User: The target is a Peptidase C51 domain-containing protein.

Target sequence: MGIVWLAAAGSSWSFGRNIISYEKNNFIEIARSQIGIRETNCENCGVAVKGYLSYVGIKSPAPWCAAFVSWCFGQAGYARPRTAWSPALFPRSRLVTAAKPGIVYGIFFASMKRIGHCGITERLQGDFIVGLEANTSLAGSREGDGVYRKVRHKRSIHRYADWL

Starting minibinder: DTEEAARRRLREILRDPDFQELFRDMARSGEPFIFEFQVRDDDGNEYRASLLVDFYRTKNGDIKASMRFFFQ

This is the structural model for those sequences.
Amino acid sequence: MGIVWLAAAGSSWSFGRNIISYEKNNFIEIARSQIGIRETNCENCGVAVKGYLSYVGIKSPAPWCAAFVSWCFGQAGYARPRTAWSPALFPRSRLVTAAKPGIVYGIFFASMKRIGHCGITERLQGDFIVGLEANTSLAGSREGDGVYRKVRHKRSIHRYADWL
Amino acid sequence: DTEEAARRRLREILRDPDFQELFRDMARSGEPFIFEFQVRDDDGNEYRASLLVDFYRTKNGDIKASMRFFFQ
């Protein structure tokens, strides 16, 4: 059984080695590095969660899925997006028709009549999307929300946006 | 009932060749994941079902999966 190795660990290559920018892989690697982050002490609380929210200008506990996505882009060197509001990740100018690694996806909540959740595409297999998602949990679990790798069928996705 | 519908949907997904290839790729890399899907009952209520997949190696070097199903 083979092991797949990804060379892009989110660092710039210096002169005298390979001069290659891994900005796309850096962005995904940053998001991947946050898997396992969990809320602590209260809903939408914890040091890491506060960090994501602070990046988008929020000082108190609030929903943080879009803040997480924004924070990952910021860590990768992008000025935008910078929002805590998940619908704002999908402006007309950024819409694309399909997932690819690095594409942001949005999930429509019928109860809210809008996109209410989002994630980052890590990779694809057929109609299945492997995503990195924050402010989410297991169904039926009593554990607090966190950063998880989730697989979804593309039928679950409402919109895709390219900020790279 | 909706739990039975969710389990039937899960069995269909587990037989999907693309899902099986994804599963094998995740097993090779040791990447745990959650497969999540929605099930809707006759009244339009949505229920969330999750399959938590984690991987471990046996002392023989084989890769096995620990799978837990959650239904809300």

Reply: Every structure and binding effect here is a computed prediction, presumably reasonable but never measured.

User: Say we engineer A49D into the binder. Gain, loss, or no real change in binding?

Reply: A predicted loss. Ala49, in the binder's second strand, only grazes target Ala139, and aspartate finds no lasting partner. Aspartate generally suits strands poorly, so the cost may lie in the binder's own fold.

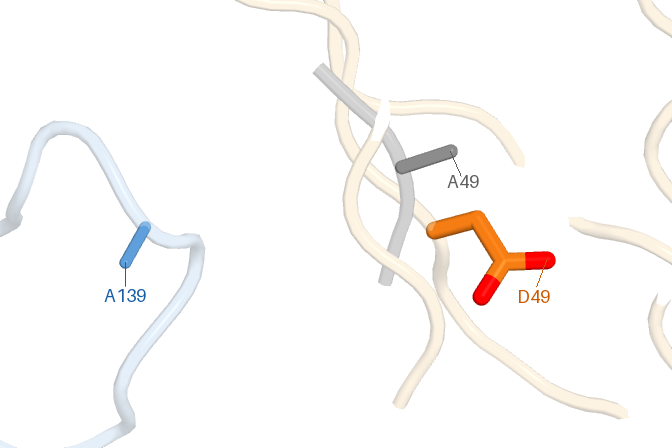
A49D beside target Ala139, with the old side chain gray, the new one orange and target residues blue. Each close-up shows one of several predicted models, with close polar atoms joined by dashes; only those that persist from model to model count as bonds in the text.

User: Is E31D an improvement or a regression over the incumbent?

Reply: Neither; it is predicted to perform on par. The binder's loop residue Glu31 forms a salt bridge with target Arg123, rests against Arg149 and sits near the like-charged Glu122. The shorter aspartate bridges to Arg149 instead, plausibly an even trade.

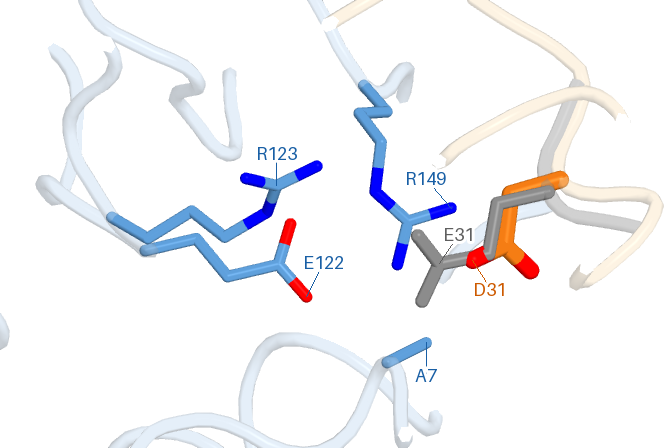
E31D with target Glu122, Arg123 and Arg149.

User: Does F33D+F35W make this a better binder?

Reply: No, a far worse one in the predictions. In the binder's first strand, Phe33 lies against target Arg149 and Val151, and Phe35 against Phe128 and Val151. The variant cannot be placed reliably on the target. A charge on that largely nonpolar patch is a likely cause, though the bulkier tryptophan may contribute.

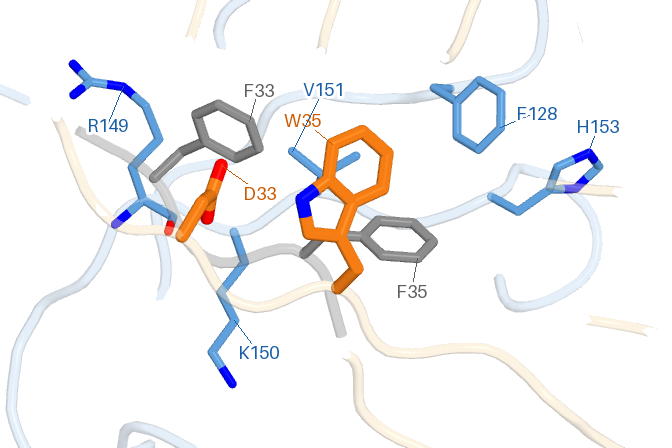
F33D+F35W with target Phe128, Arg149 and Val151.

User: Does L22Y improve recognition of the target?

Reply: No, predicted recognition worsens. Leu22, in the binder's second helix, nestles against target Gln125, Val130 and Val151. Tyrosine keeps these partners and reaches Arg123, while binder Glu31 comes away from target Arg149. The larger, more polar ring may fit this spot less well.

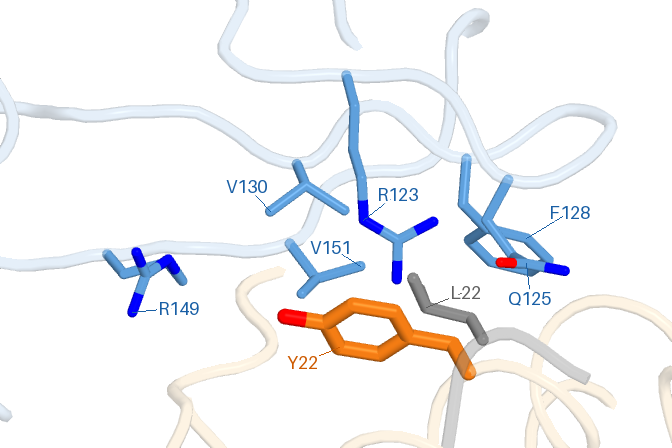
L22Y with target Arg123, Gln125, Val130 and Val151.

User: Would E31G+F33V count as affinity maturation?

Reply: No, it sharply erodes predicted affinity. Binder Gly31 gives up the salt bridge to target Arg123, and Val33 scarcely reaches target Arg149 and Val151. The binder shifts, and its Phe35 leaves target Phe128. Losing the broad aromatic face probably hurts, but so might a floppier loop.

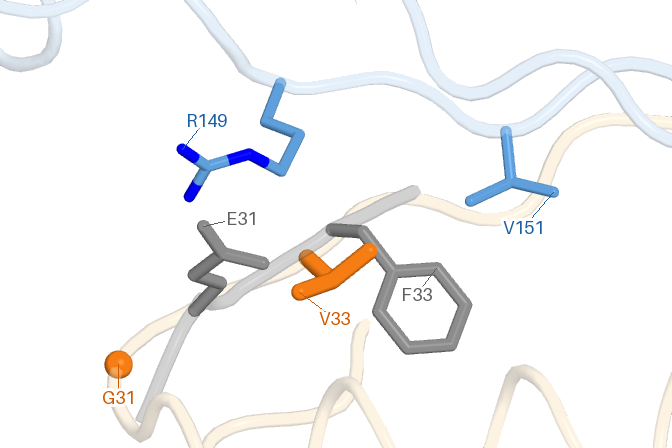
E31G+F33V with target Arg149 and Val151, the old binder overlaid on the new pose.

User: Say we introduce E21N+F33E. Gain, loss, or no real change?

Reply: A large predicted loss. In the incumbent, Glu21 of the second helix leans on target Gln125, and Phe33 covers target Arg149 and Val151; the variant has no dependable binding arrangement. Replacing Phe33 again accompanies a steep drop, which suggests the ring matters, although it has not been edited alone.

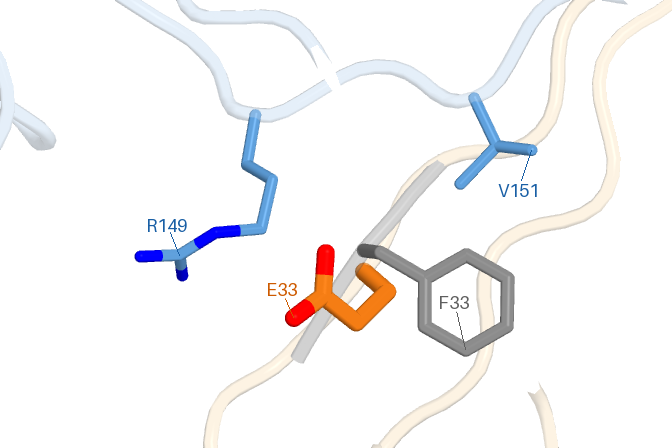
F33E with target Arg149 and Val151, the variant superimposed on the earlier design's pose.

User: In terms of binding, is L52S an improvement or a regression?

Reply: A large predicted improvement, and this variant becomes the incumbent. Leu52, in the binder's second strand, presses against target Leu138, whereas serine makes no persistent contact. The binder repositions, bringing its Phe35 against target Arg152. Perhaps leucine's bulk obstructs a better seating, though the contacts alone do not explain so large a gain.

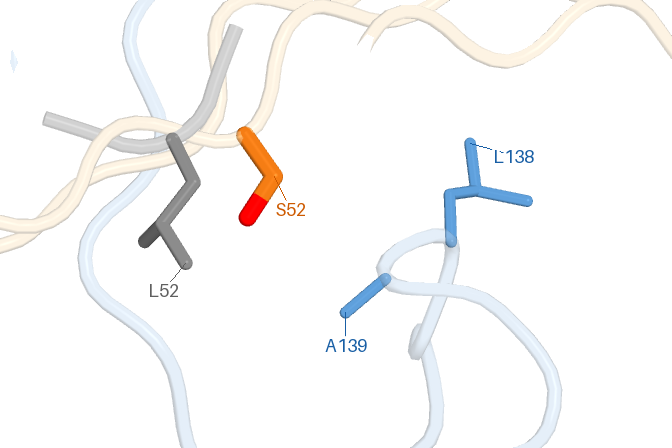
L52S with target Leu138 and Ala139.

User: Does adding E36R+R68L make a better binder?

Reply: No, it is expected to be worse. Glu36, in the binder's first strand, forms salt bridges with target Lys150 and Arg152. Arginine keeps the backbone hydrogen bonding to target Val151 and bridges to Glu143, but puts positive charge beside those basic residues. The binder shifts, and its tail gains contacts with target Arg142 and Glu143. Position 68, in the third strand, has no stable target contact either way, so repulsion is the likelier cause, though unproven.

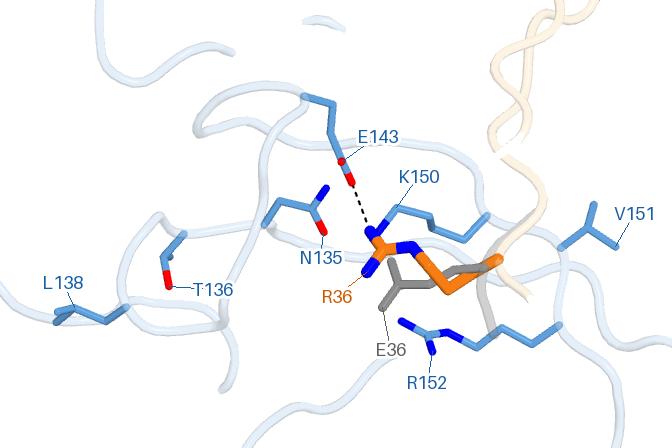
E36R with target Glu143, Lys150, Val151 and Arg152.

User: Does R48K+F70M confer improved recognition?

Reply: No; modelled recognition is essentially unaffected. In the binder's second strand, Arg48 skims target Leu138, and lysine skims Asn135 and Ala139. In the third strand, Phe70 rests on target Ala139 and Gly140, while methionine just brushes Glu143. These contacts seem to contribute little.

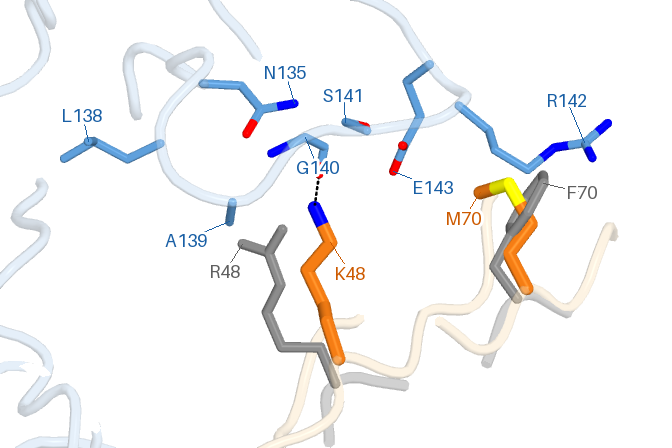
R48K+F70M with target Asn135, Leu138, Ala139, Gly140 and Glu143.

User: Would F35L+S50G be an affinity-maturing change?

Reply: Yes, predicted affinity rises, and both edits join L52S in the incumbent. Binder Phe35 touches target Phe128, Val151 and Arg152; leucine keeps only Val151, which binder Phe19 now also reaches. Gly50, in the second strand, drops serine's faint contact with target Leu138. Smaller side chains may let the surfaces settle together, but neither edit can be credited separately.

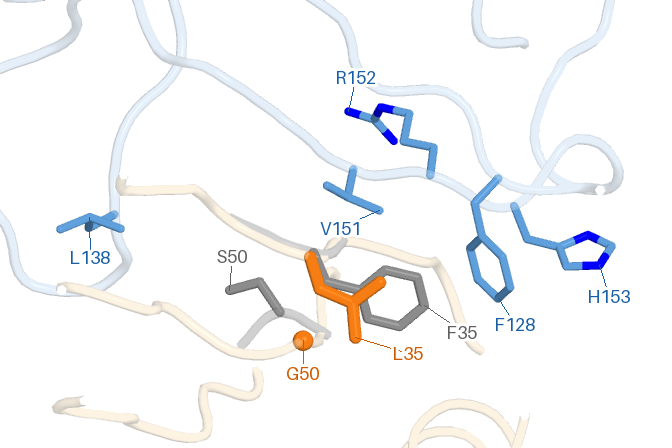
F35L+S50G with target Phe128, Leu138, Val151 and Arg152.

User: Suppose we put in R9T. Gain, loss, or no real change?

Reply: No real change is predicted. Arg9, in the binder's first helix, lies against target Arg155 despite their like charges. Threonine hardly reaches it, so relieved repulsion may offset lost packing.

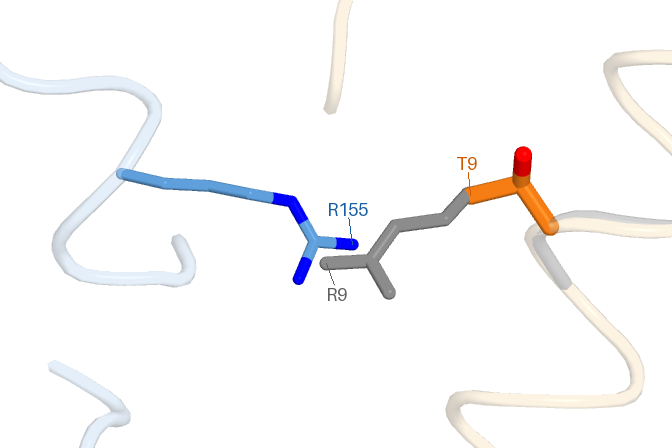
R9T with target Arg155, the old binder overlaid on the new pose.

User: Is L35R+F70I an improvement or a regression over the incumbent?

Reply: A severe predicted regression. Binder Arg35 still meets target Val151, and position 70 trades target Ala139 for Leu138. But the binder moves: its Ile13 and Asp16 leave target Phe128, and its Asp18 loses a hydrogen bond to target Gln125. Arginine probably suits a nonpolar site flanked by basic residues badly, although Ile70 may share the blame.

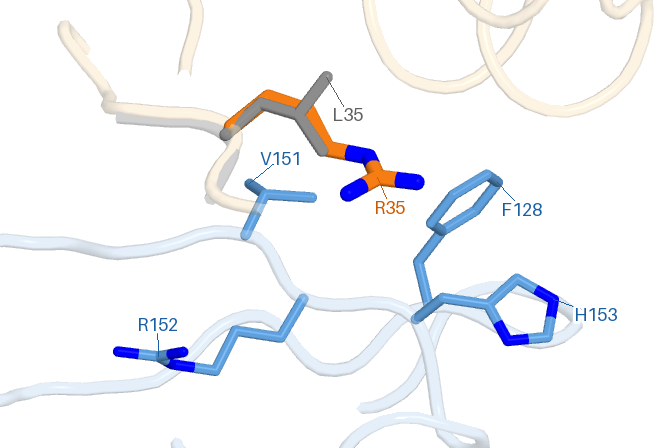
L35R with target Phe128, Val151, Arg152 and His153.

User: Does R9Q make this a better binder?

Reply: No, its computed binding is about the same. Glutamine removes the binder's positive charge beside target Arg155 but retains only a glancing contact. Together with the threonine result, this suggests a tolerant position.

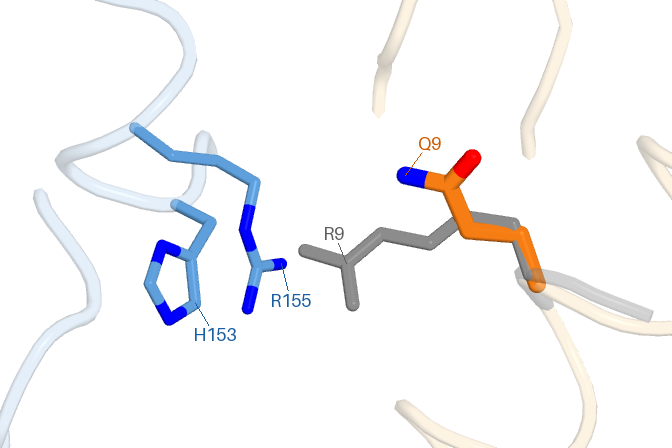
R9Q with target His153 and Arg155.

User: Does E21Q improve recognition of the target?

Reply: No; predicted recognition holds steady. Glutamine leans on target Gln125 just as glutamate does, and binder Phe70 picks up target Leu138. The charge at binder position 21 appears dispensable.

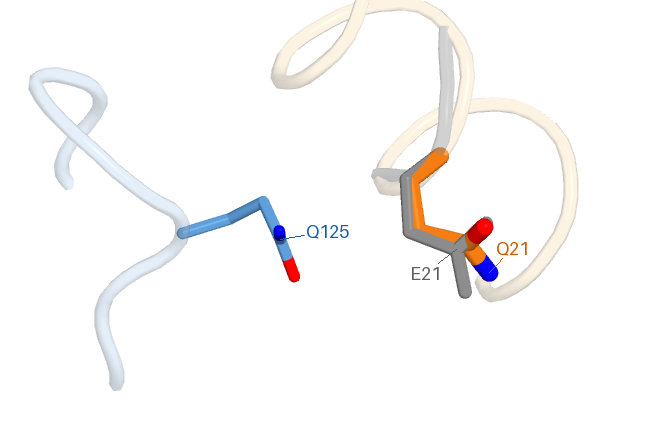
E21Q with target Gln125.

User: Would E31Q mature affinity?

Reply: No, modelled affinity stays flat. The incumbent's Glu31 forms salt bridges with target Arg123 and Arg149. Glutamine loses both yet still lies against Arg149, while binder Glu36 packs less against target Lys150. Escaping repulsion from target Glu122 may compensate.

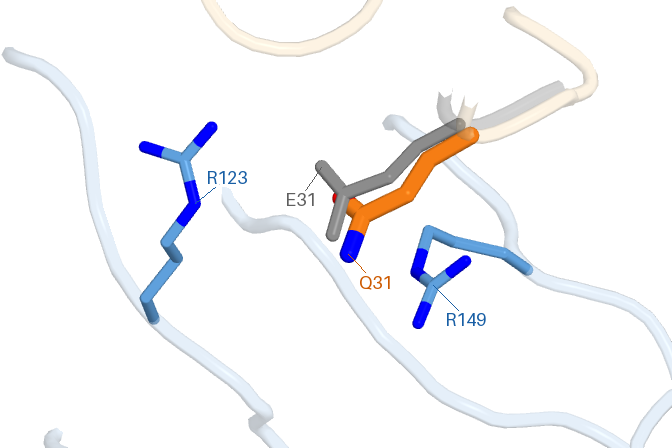
E31Q with target Arg123 and Arg149.

User: Say we engineer in Q38E. Gain, loss, or no real change?

Reply: No real change in predicted binding. Gln38, in the binder's first strand, lightly touches target Ile107 and Phe108. Glutamate gains a salt bridge to target Arg152 and a hydrogen bond to Ser156. However, binder Glu36 loses its packing with target Lys150, and binder Glu46 lets go of target Ala110, so gains and losses may cancel.

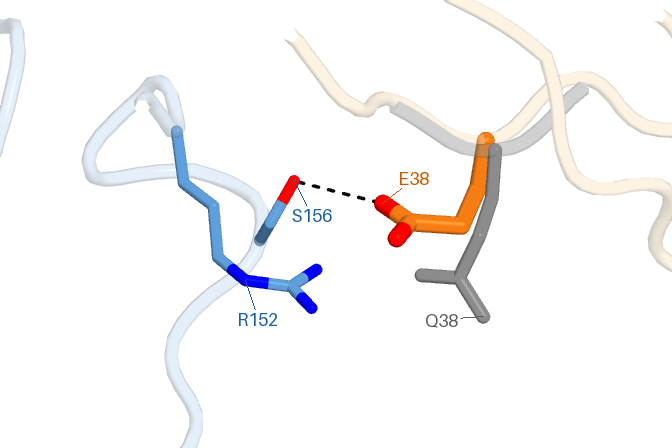
Q38E with target Arg152 and Ser156, the old binder overlaid on the new pose.

User: Which design comes out best, and what does this target want from a binder?

Reply: The best carries F35L+S50G+L52S. It is predicted to bind far better than the starting design, with a confidently modelled interface.

Final sequence: DTEEAARRRLREILRDPDFQELFRDMARSGEPFILEFQVRDDDGNEYRAGLSVDFYRTKNGDIKASMRFFFQ

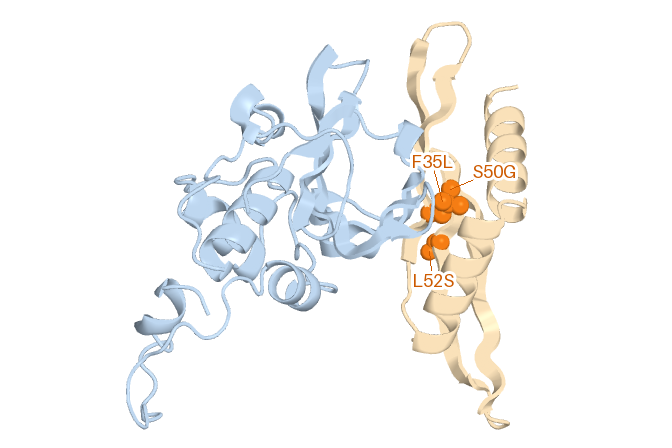
The whole final complex, with the target pale blue, the binder pale orange and side chains that differ from the start as orange spheres.

The predictions favor a binder strand that pairs with the target's backbone, here through binder Ile34 and Glu36 hydrogen bonding to the strand bearing target Arg149 and Val151. Beside it, hydrophobic binder residues Ile13, Phe19, Leu22, Met26, Phe33 and Leu35 cover the target's Phe128, Val130 and Val151 patch.

On the binder, they favor leucine over tyrosine at 22 and serine over leucine at 52, near target Leu138. With less certainty, because the edits come in pairs, they favor an aromatic ring at 33, leucine at 35 together with glycine at 50, and an acid at 36 facing target Lys150 and Arg152. Binder positions 9, 21, 31 and 38 accept the polar replacements tried singly, with no predicted benefit.

The things to avoid are charge at 33 or 35, a small side chain at 33, a positive charge at 36 and aspartate at 49. Extra contacts alone do not raise predicted affinity here; the gains come with smaller side chains on the binder's strands.